Editing an antibody Fv against a YlxR domain-containing protein

The starting design is an antibody Fv that sits on its target, a YlxR domain-containing protein from Fundidesulfovibrio, mainly through the three VH loops, with a smaller share from VL.

Target: MNPRNEPYAGPVRTCMVCRRRFPKHELTRHIWNGDLTPDVAQILPGRGYYRCAGEACTAKFPKRAAAARKGKGEGKRDEA

Starting design: VH: QVQLVQSGAEVKKPGASVKVSCKASGYTIIGHLVHWVRQAPGQGLEYMGWIYAYNGNTNYAQKFQGRVTMTRDTSISTVYMEVRRLRSDDTAVYYCATIERSRSVWGQGTLVTVSS VL: DIVMTQSPSSLSASVGDRVTITCRASQNINNHLHWYQHEPGKAPKLLIYAASRLAGGVTSRFSGSGSGTDFTLTISTLQPEDFATYYCLQLMSNPLTFGGGTKVDIK

The structures are computed, and every gain, loss or draw is likewise an estimate rather than a measurement. Numbering is sequential along each chain. Binder residues carry VH or VL, and all others belong to the target.

VH L33, VH Y52 and VH Y54 cover a nonpolar patch formed by target L36, P38 and P62, while CDR-H1 lies along helical E55, T58 and A59. In CDR-H3, VH E100 pairs with R51 and VH R103 with E55. VL reaches A41, H25 and N2.

1. VH Y27→G + VH L33→Y is expected to hurt relative to the start. Glycine gives up the ring that lay against E55. The new tyrosine keeps P38 and hydrogen-bonds to H30, but VH Y52 comes off P38 and the VH G31 backbone loses its bond to R51. Either the missing ring or crowding near P38 could be responsible.

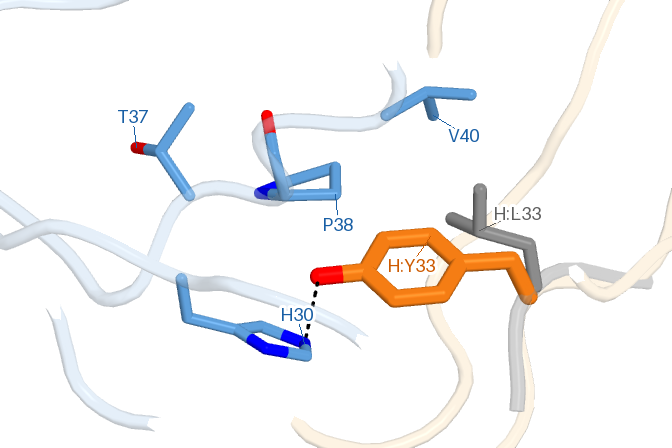
VH L33→Y beside target H30, P38 and V40, with the old side chain gray, the new one orange and target residues blue. Throughout, dashed lines are the polar contacts of just the one model drawn; the description keeps to bonds found in a majority of the models.

2. VH L33→V + VL N94→E is expected to help, and becomes the running best. Valine still touches P38, and VH W50 now settles onto P38 and V40, perhaps because the shorter side chain leaves room for its ring. The glutamate only grazes V40 and A41, though its share of the gain cannot be separated.

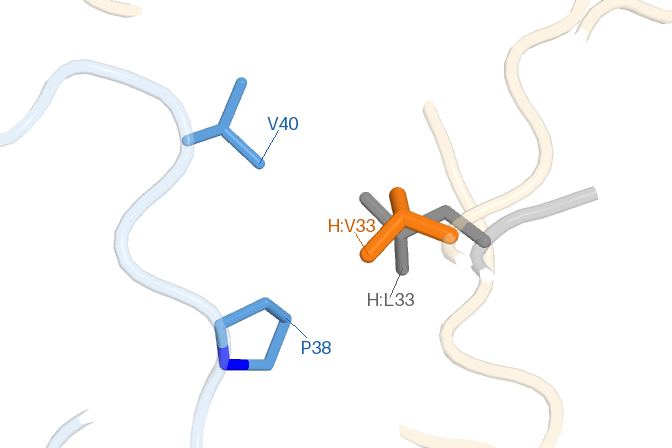
VH L33→V with target P38 and V40.

3. VH G31→D + VH Y52→A is expected to hurt badly. The glycine backbone bonded to R51, and the tyrosine covered H30, L36 and P38, a surface alanine is too small to span. The candidate cannot be placed reliably on the target, so that explanation rests on the old contacts alone.

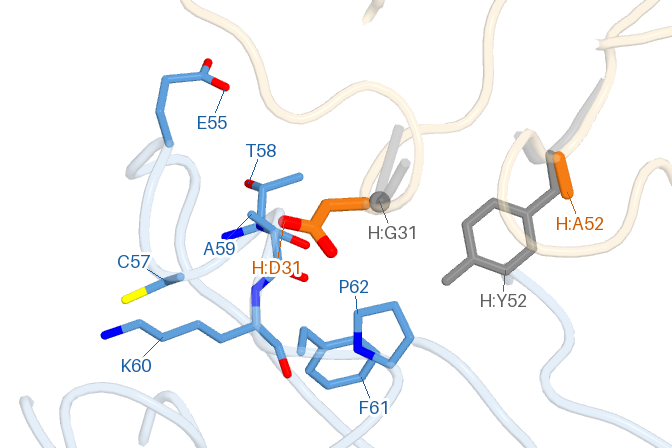
VH Y52→A + VH G31→D laid onto the earlier design's pose, with target E55, T58, A59 and P62.

4. With VH H32→Y + VH W50→L, the change is expected to hurt greatly. The histidine rested on T58 and the tryptophan on P38 and V40, and no dependable binding geometry emerges afterward. Leucine may be too small to replace the indole, but this pair alone cannot assign the blame.

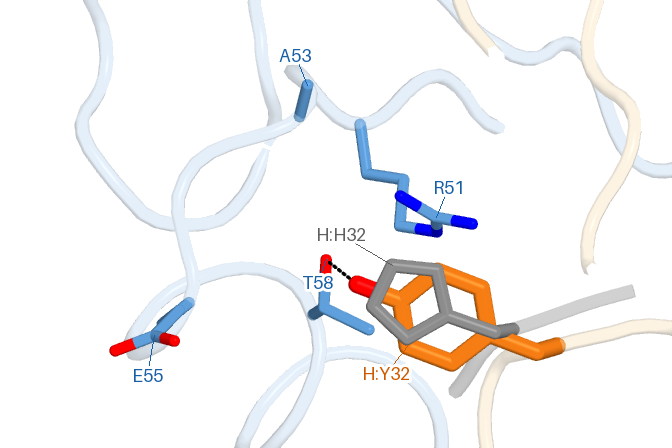
VH H32→Y with target R51, E55 and T58.

5. VH N55→S + VH R101→P is expected to make little difference, and is not kept. Serine loses the asparagine's hydrogen bond to the L36 backbone. Arginine touched H25, E26 and Q42 and bonded to the V40 backbone, whereas proline retains only E26. Either those contacts are worth little or the edits offset each other.

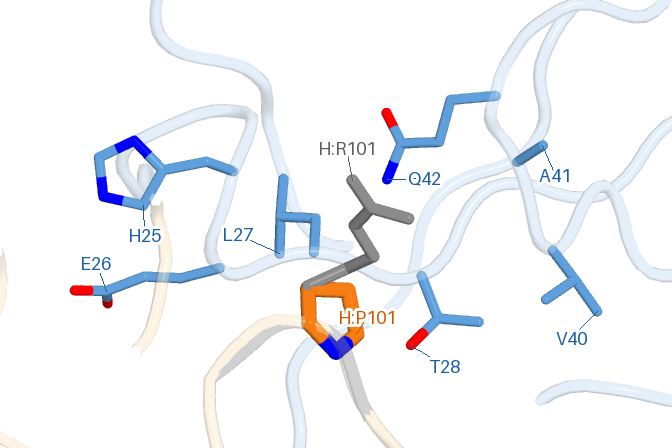
VH R101→P with target H25, E26, V40 and Q42.

6. The candidate VH I30→T + VH N57→D is expected to hurt considerably. Threonine lets go of A59, and the neighbouring VH G31 loses its bond to R51. Aspartate puts a negative charge where asparagine skimmed target D35, so repulsion may add to the cost of the lost packing.

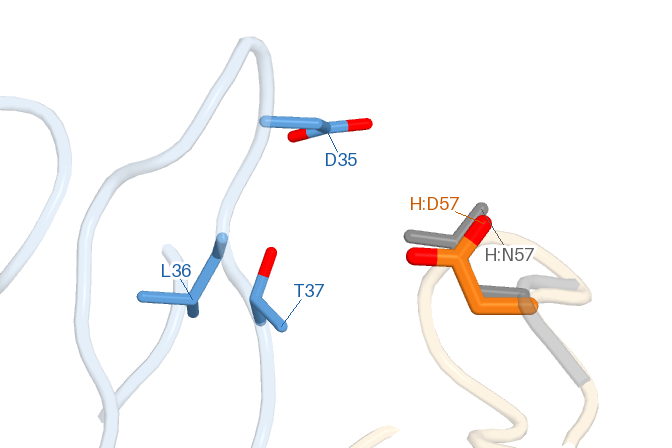
VH N57→D with target D35, L36 and T37.

7. VH Y52→R + VL R53→Q is expected to hurt severely. The first edit replaces the ring over H30, L36 and P38 with a flexible cation, probably a poor match for that largely nonpolar surface. The second removes an arginine that met N5, H25 and the E6 backbone. The resulting placement is too uncertain to interpret.

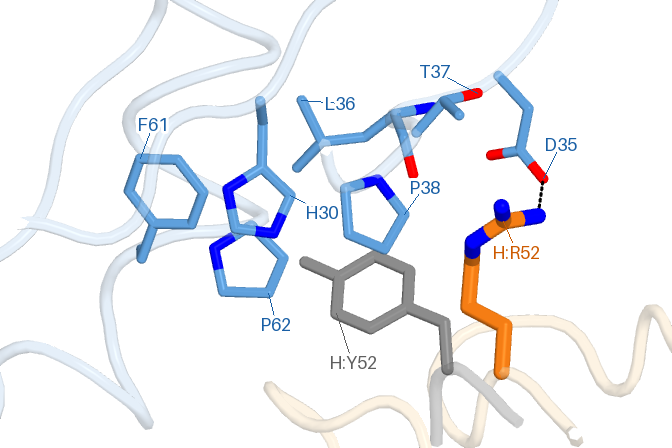
VH Y52→R with target H30, L36 and P38.

8. Combining VH R101→P + VL M92→R is expected to help, and both edits go forward. Proline trades the old arginine's wider reach for compact contact with E26 and L27. VL R92 lies against I43, which methionine only brushed, and VH Y52 gains a hydrogen bond to H30. The same proline brought no net gain in candidate 5, which points toward the VL edit, although the serine there could have masked a benefit.

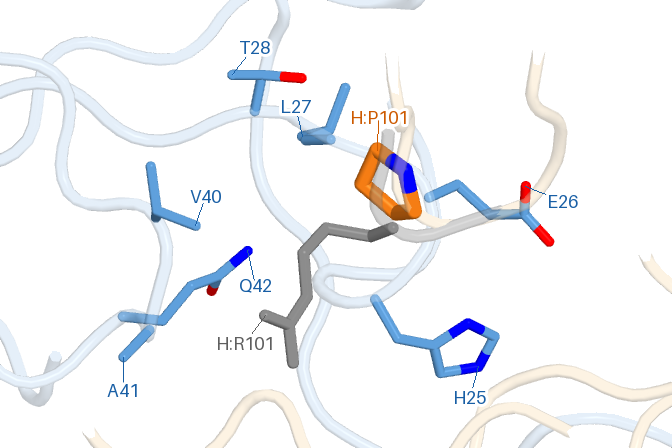
VH R101→P with target E26, L27, T28 and V40.

9. VH Y27→L + VH Y52→M is expected to hurt. Leucine still meets E55, and methionine still covers H30, L36 and P38, but the hydrogen bond to H30 goes and VH W50 slips off V40. Touching the same residues is apparently not enough, and a flat, rigid ring may matter at one or both positions.

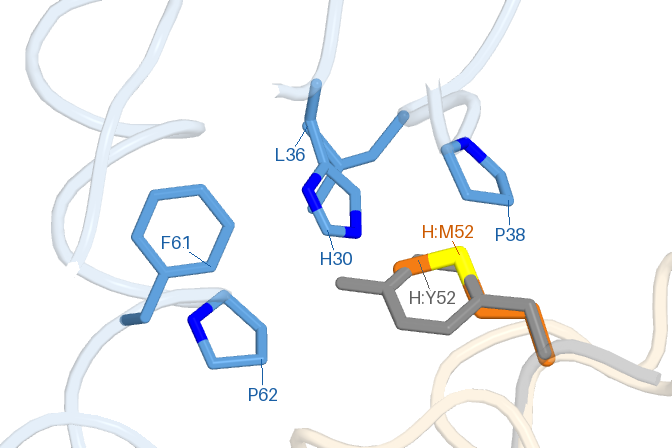
VH Y52→M with target H30, L36 and P38.

10. Little change is expected from VH H35→F + VL A50→Y, so the running best stands. The larger side chains keep their predecessors' partners, V40 and H25 respectively. Elsewhere, a hydrogen bond to D35 passes from VH N55 to VH N57, one to H25 appears and the one to H30 disappears. The added bulk seems only to reshuffle the interface.

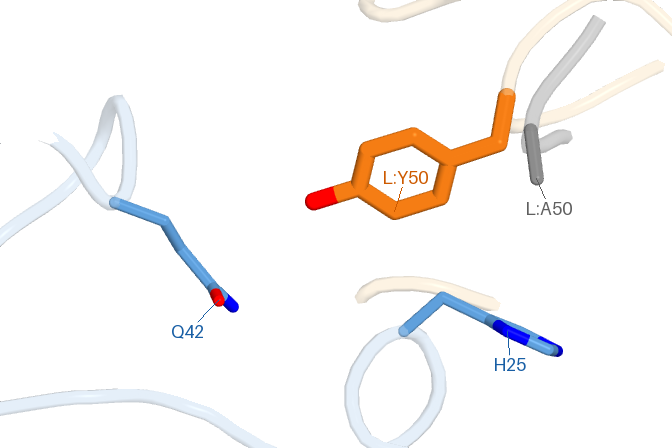
VL A50→Y with target H25 and Q42.

11. VH Y54→R + VL H32→F is expected to hurt a great deal. Arginine keeps P62 and forms a salt bridge with D35, while phenylalanine finds Q42 where histidine had grazed A41. However, the tyrosine's contact with L36 is gone, and VH Y52 leaves both L36 and H30. A new charge pair probably cannot repay that loss of aromatic cover.

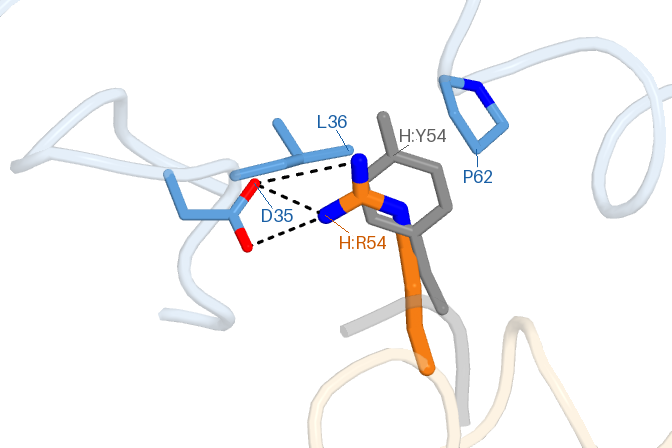
VH Y54→R with target D35, L36 and P62.

12. The pair VH I30→L + VL E94→D is expected to hurt. Leucine hardly reaches A59, where isoleucine sat snugly, and aspartate stays as marginal to V40 and A41 as glutamate was. VH Y52 also loses its bond to H30. Isoleucine's shape may suit A59 best, but such small shifts explain the result only partly.

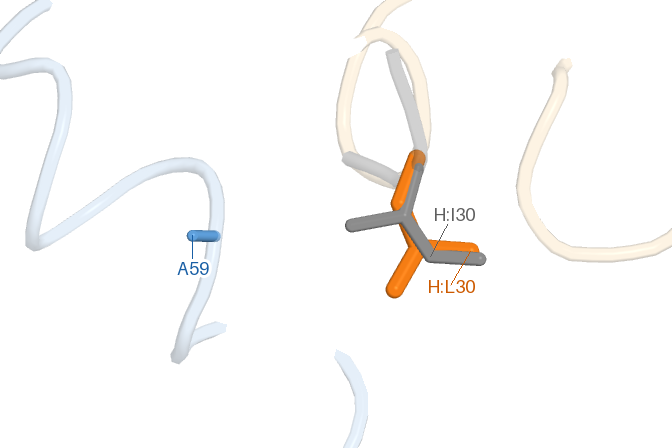
VH I30→L with target A59.

13. VH W50→T + VH Y52→H is expected to hurt sharply. The two large rings together covered H30, L36, P38 and V40, and with smaller, more polar replacements the Fv finds no convincing orientation. This fits a need for broad aromatic surfaces around P38.

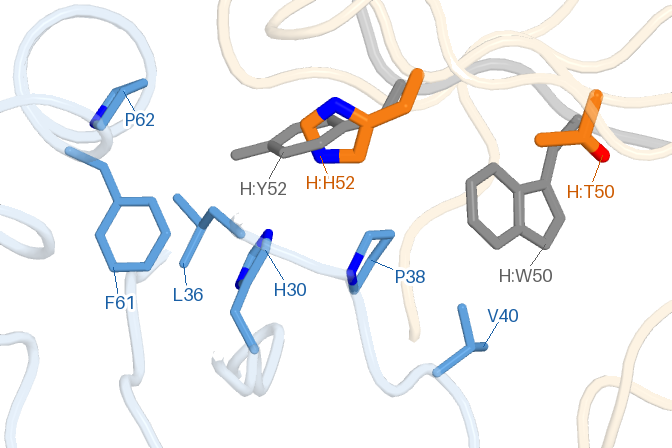
VH Y52→H + VH W50→T with target H30, L36, P38 and V40.

14. VL Y49→F + VL S93→L is expected to be roughly neutral, and is set aside. Without its hydroxyl, the ring loses the hydrogen bond to E26 and rests on H25 instead. Leucine, like serine, stays at the fringe near A41. New VL hydrogen bonds to N2 and R4 may compensate for the losses at E26 and H30.

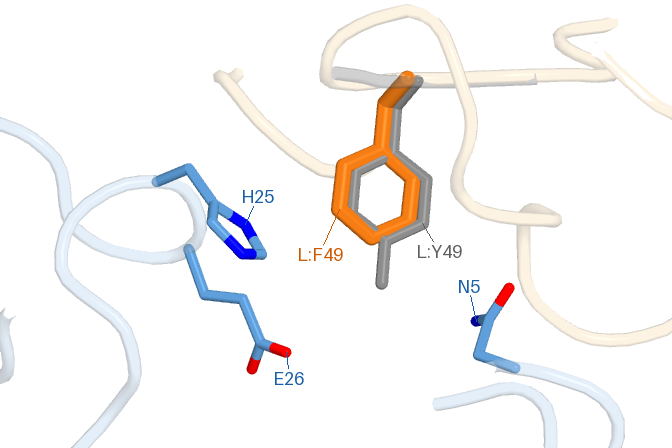
VL Y49→F with target N5, H25 and E26.

15. Together, VH Y52→V + VL L54→N are expected to hurt badly. Valine reaches only P38, abandoning H30 and L36, while VH W50 loses V40 and VH Y54 loses L36. Asparagine keeps none of the leucine's contacts with N2, R4 and N5. Two separate regions loosen at once, and either could drive the drop.

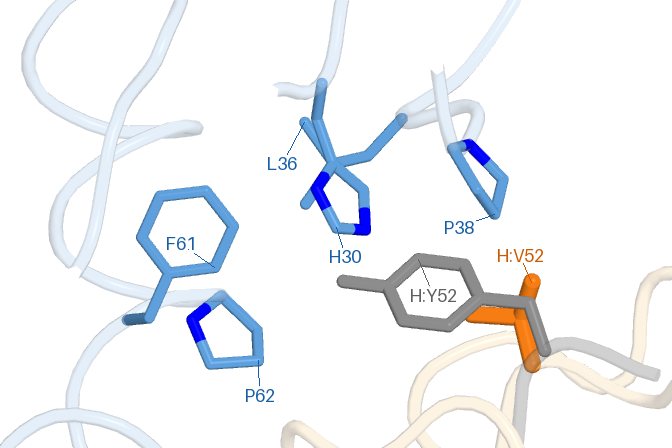
VH Y52→V with target H30, L36 and P38.

16. VH H32→Q + VH E100→Y is expected to hurt. Glutamine stays on T58 but drops the histidine's hydrogen bond to E55. Tyrosine bonds to Q42, giving up the glutamate's salt bridge with R51 and its bond to T28. Depriving R51 of its countercharge is a plausible cost.

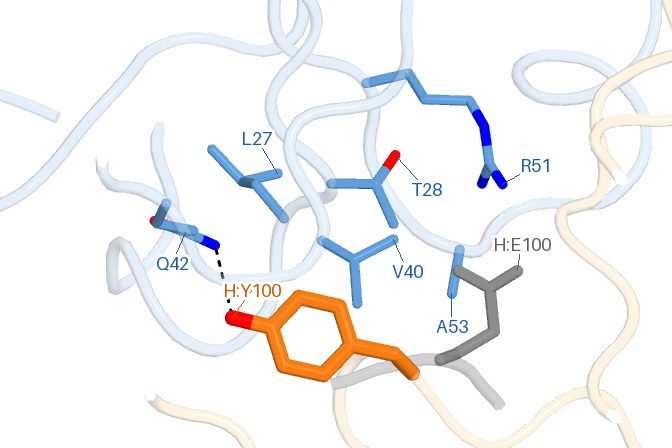
VH E100→Y with target T28, Q42 and R51.

17. VH H32→Y + VH N57→K is expected to help, and becomes the running best. Tyrosine keeps T58, though not the bond to E55. Lysine turns a glancing contact into a salt bridge with D35 and lies along T37, a charge preference consistent with aspartate's showing in candidate 6. Neither edit is isolated, but tolerance of this tyrosine makes VH W50→L the likelier culprit in candidate 4.

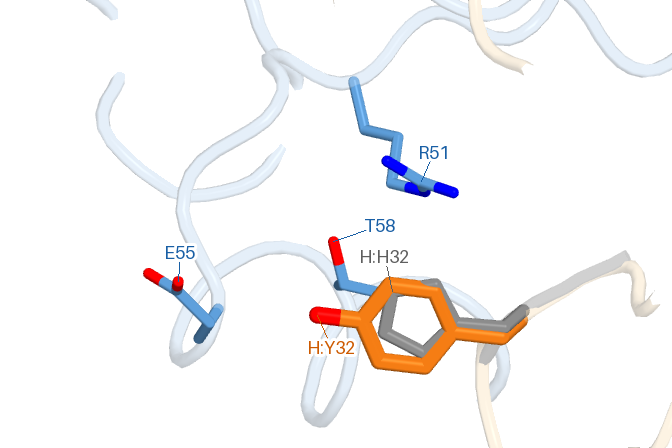
VH H32→Y with target R51, E55 and T58.

Candidate 17 is the best design overall, predicted to be far better than the start and modelled with a confident interface. It carries VH H32→Y + VH L33→V + VH N57→K + VH R101→P + VL M92→R + VL N94→E.

Final design: VH: QVQLVQSGAEVKKPGASVKVSCKASGYTIIGYVVHWVRQAPGQGLEYMGWIYAYNGKTNYAQKFQGRVTMTRDTSISTVYMEVRRLRSDDTAVYYCATIEPSRSVWGQGTLVTVSS VL: DIVMTQSPSSLSASVGDRVTITCRASQNINNHLHWYQHEPGKAPKLLIYAASRLAGGVTSRFSGSGSGTDFTLTISTLQPEDFATYYCLQLRSEPLTFGGGTKVDIK

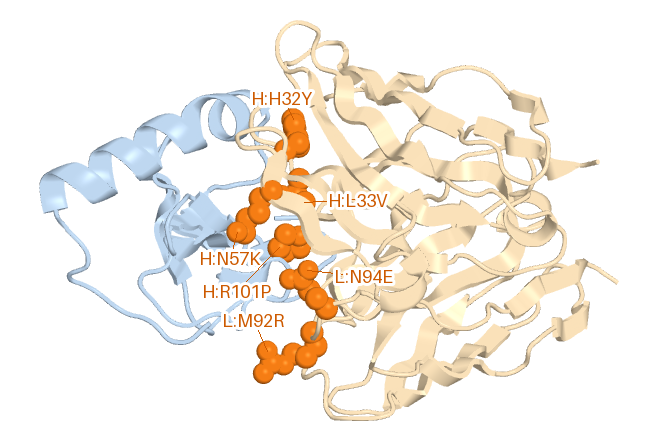
The whole final complex, with the target pale blue, the binder pale orange and side chains that differ from the start as orange spheres.

Since the edits all come in pairs, preferences at single positions remain inferences. Above all, the predictions favor aromatic cover over target H30, L36, P38, V40 and P62, supplied by VH W50, VH Y52 and VH Y54, with a small nonpolar VH V33 alongside. Around that core they favor complementary charges: VH E100 against R51, VH R103 against E55 and VH K57 against D35. At the edges, they favor close packing by VH Y27 on E55, VH I30 on A59, VH P101 on E26 and L27, VL L54 on the target's N-terminal segment and VL R92 on I43.

The changes they disfavor are shrinking the core rings or exchanging them for arginine, placing an acid beside D35, removing the acid facing R51 and loosening the fit on A59. Extra bulk at VH H35, VL A50 or VL S93 brings no predicted gain.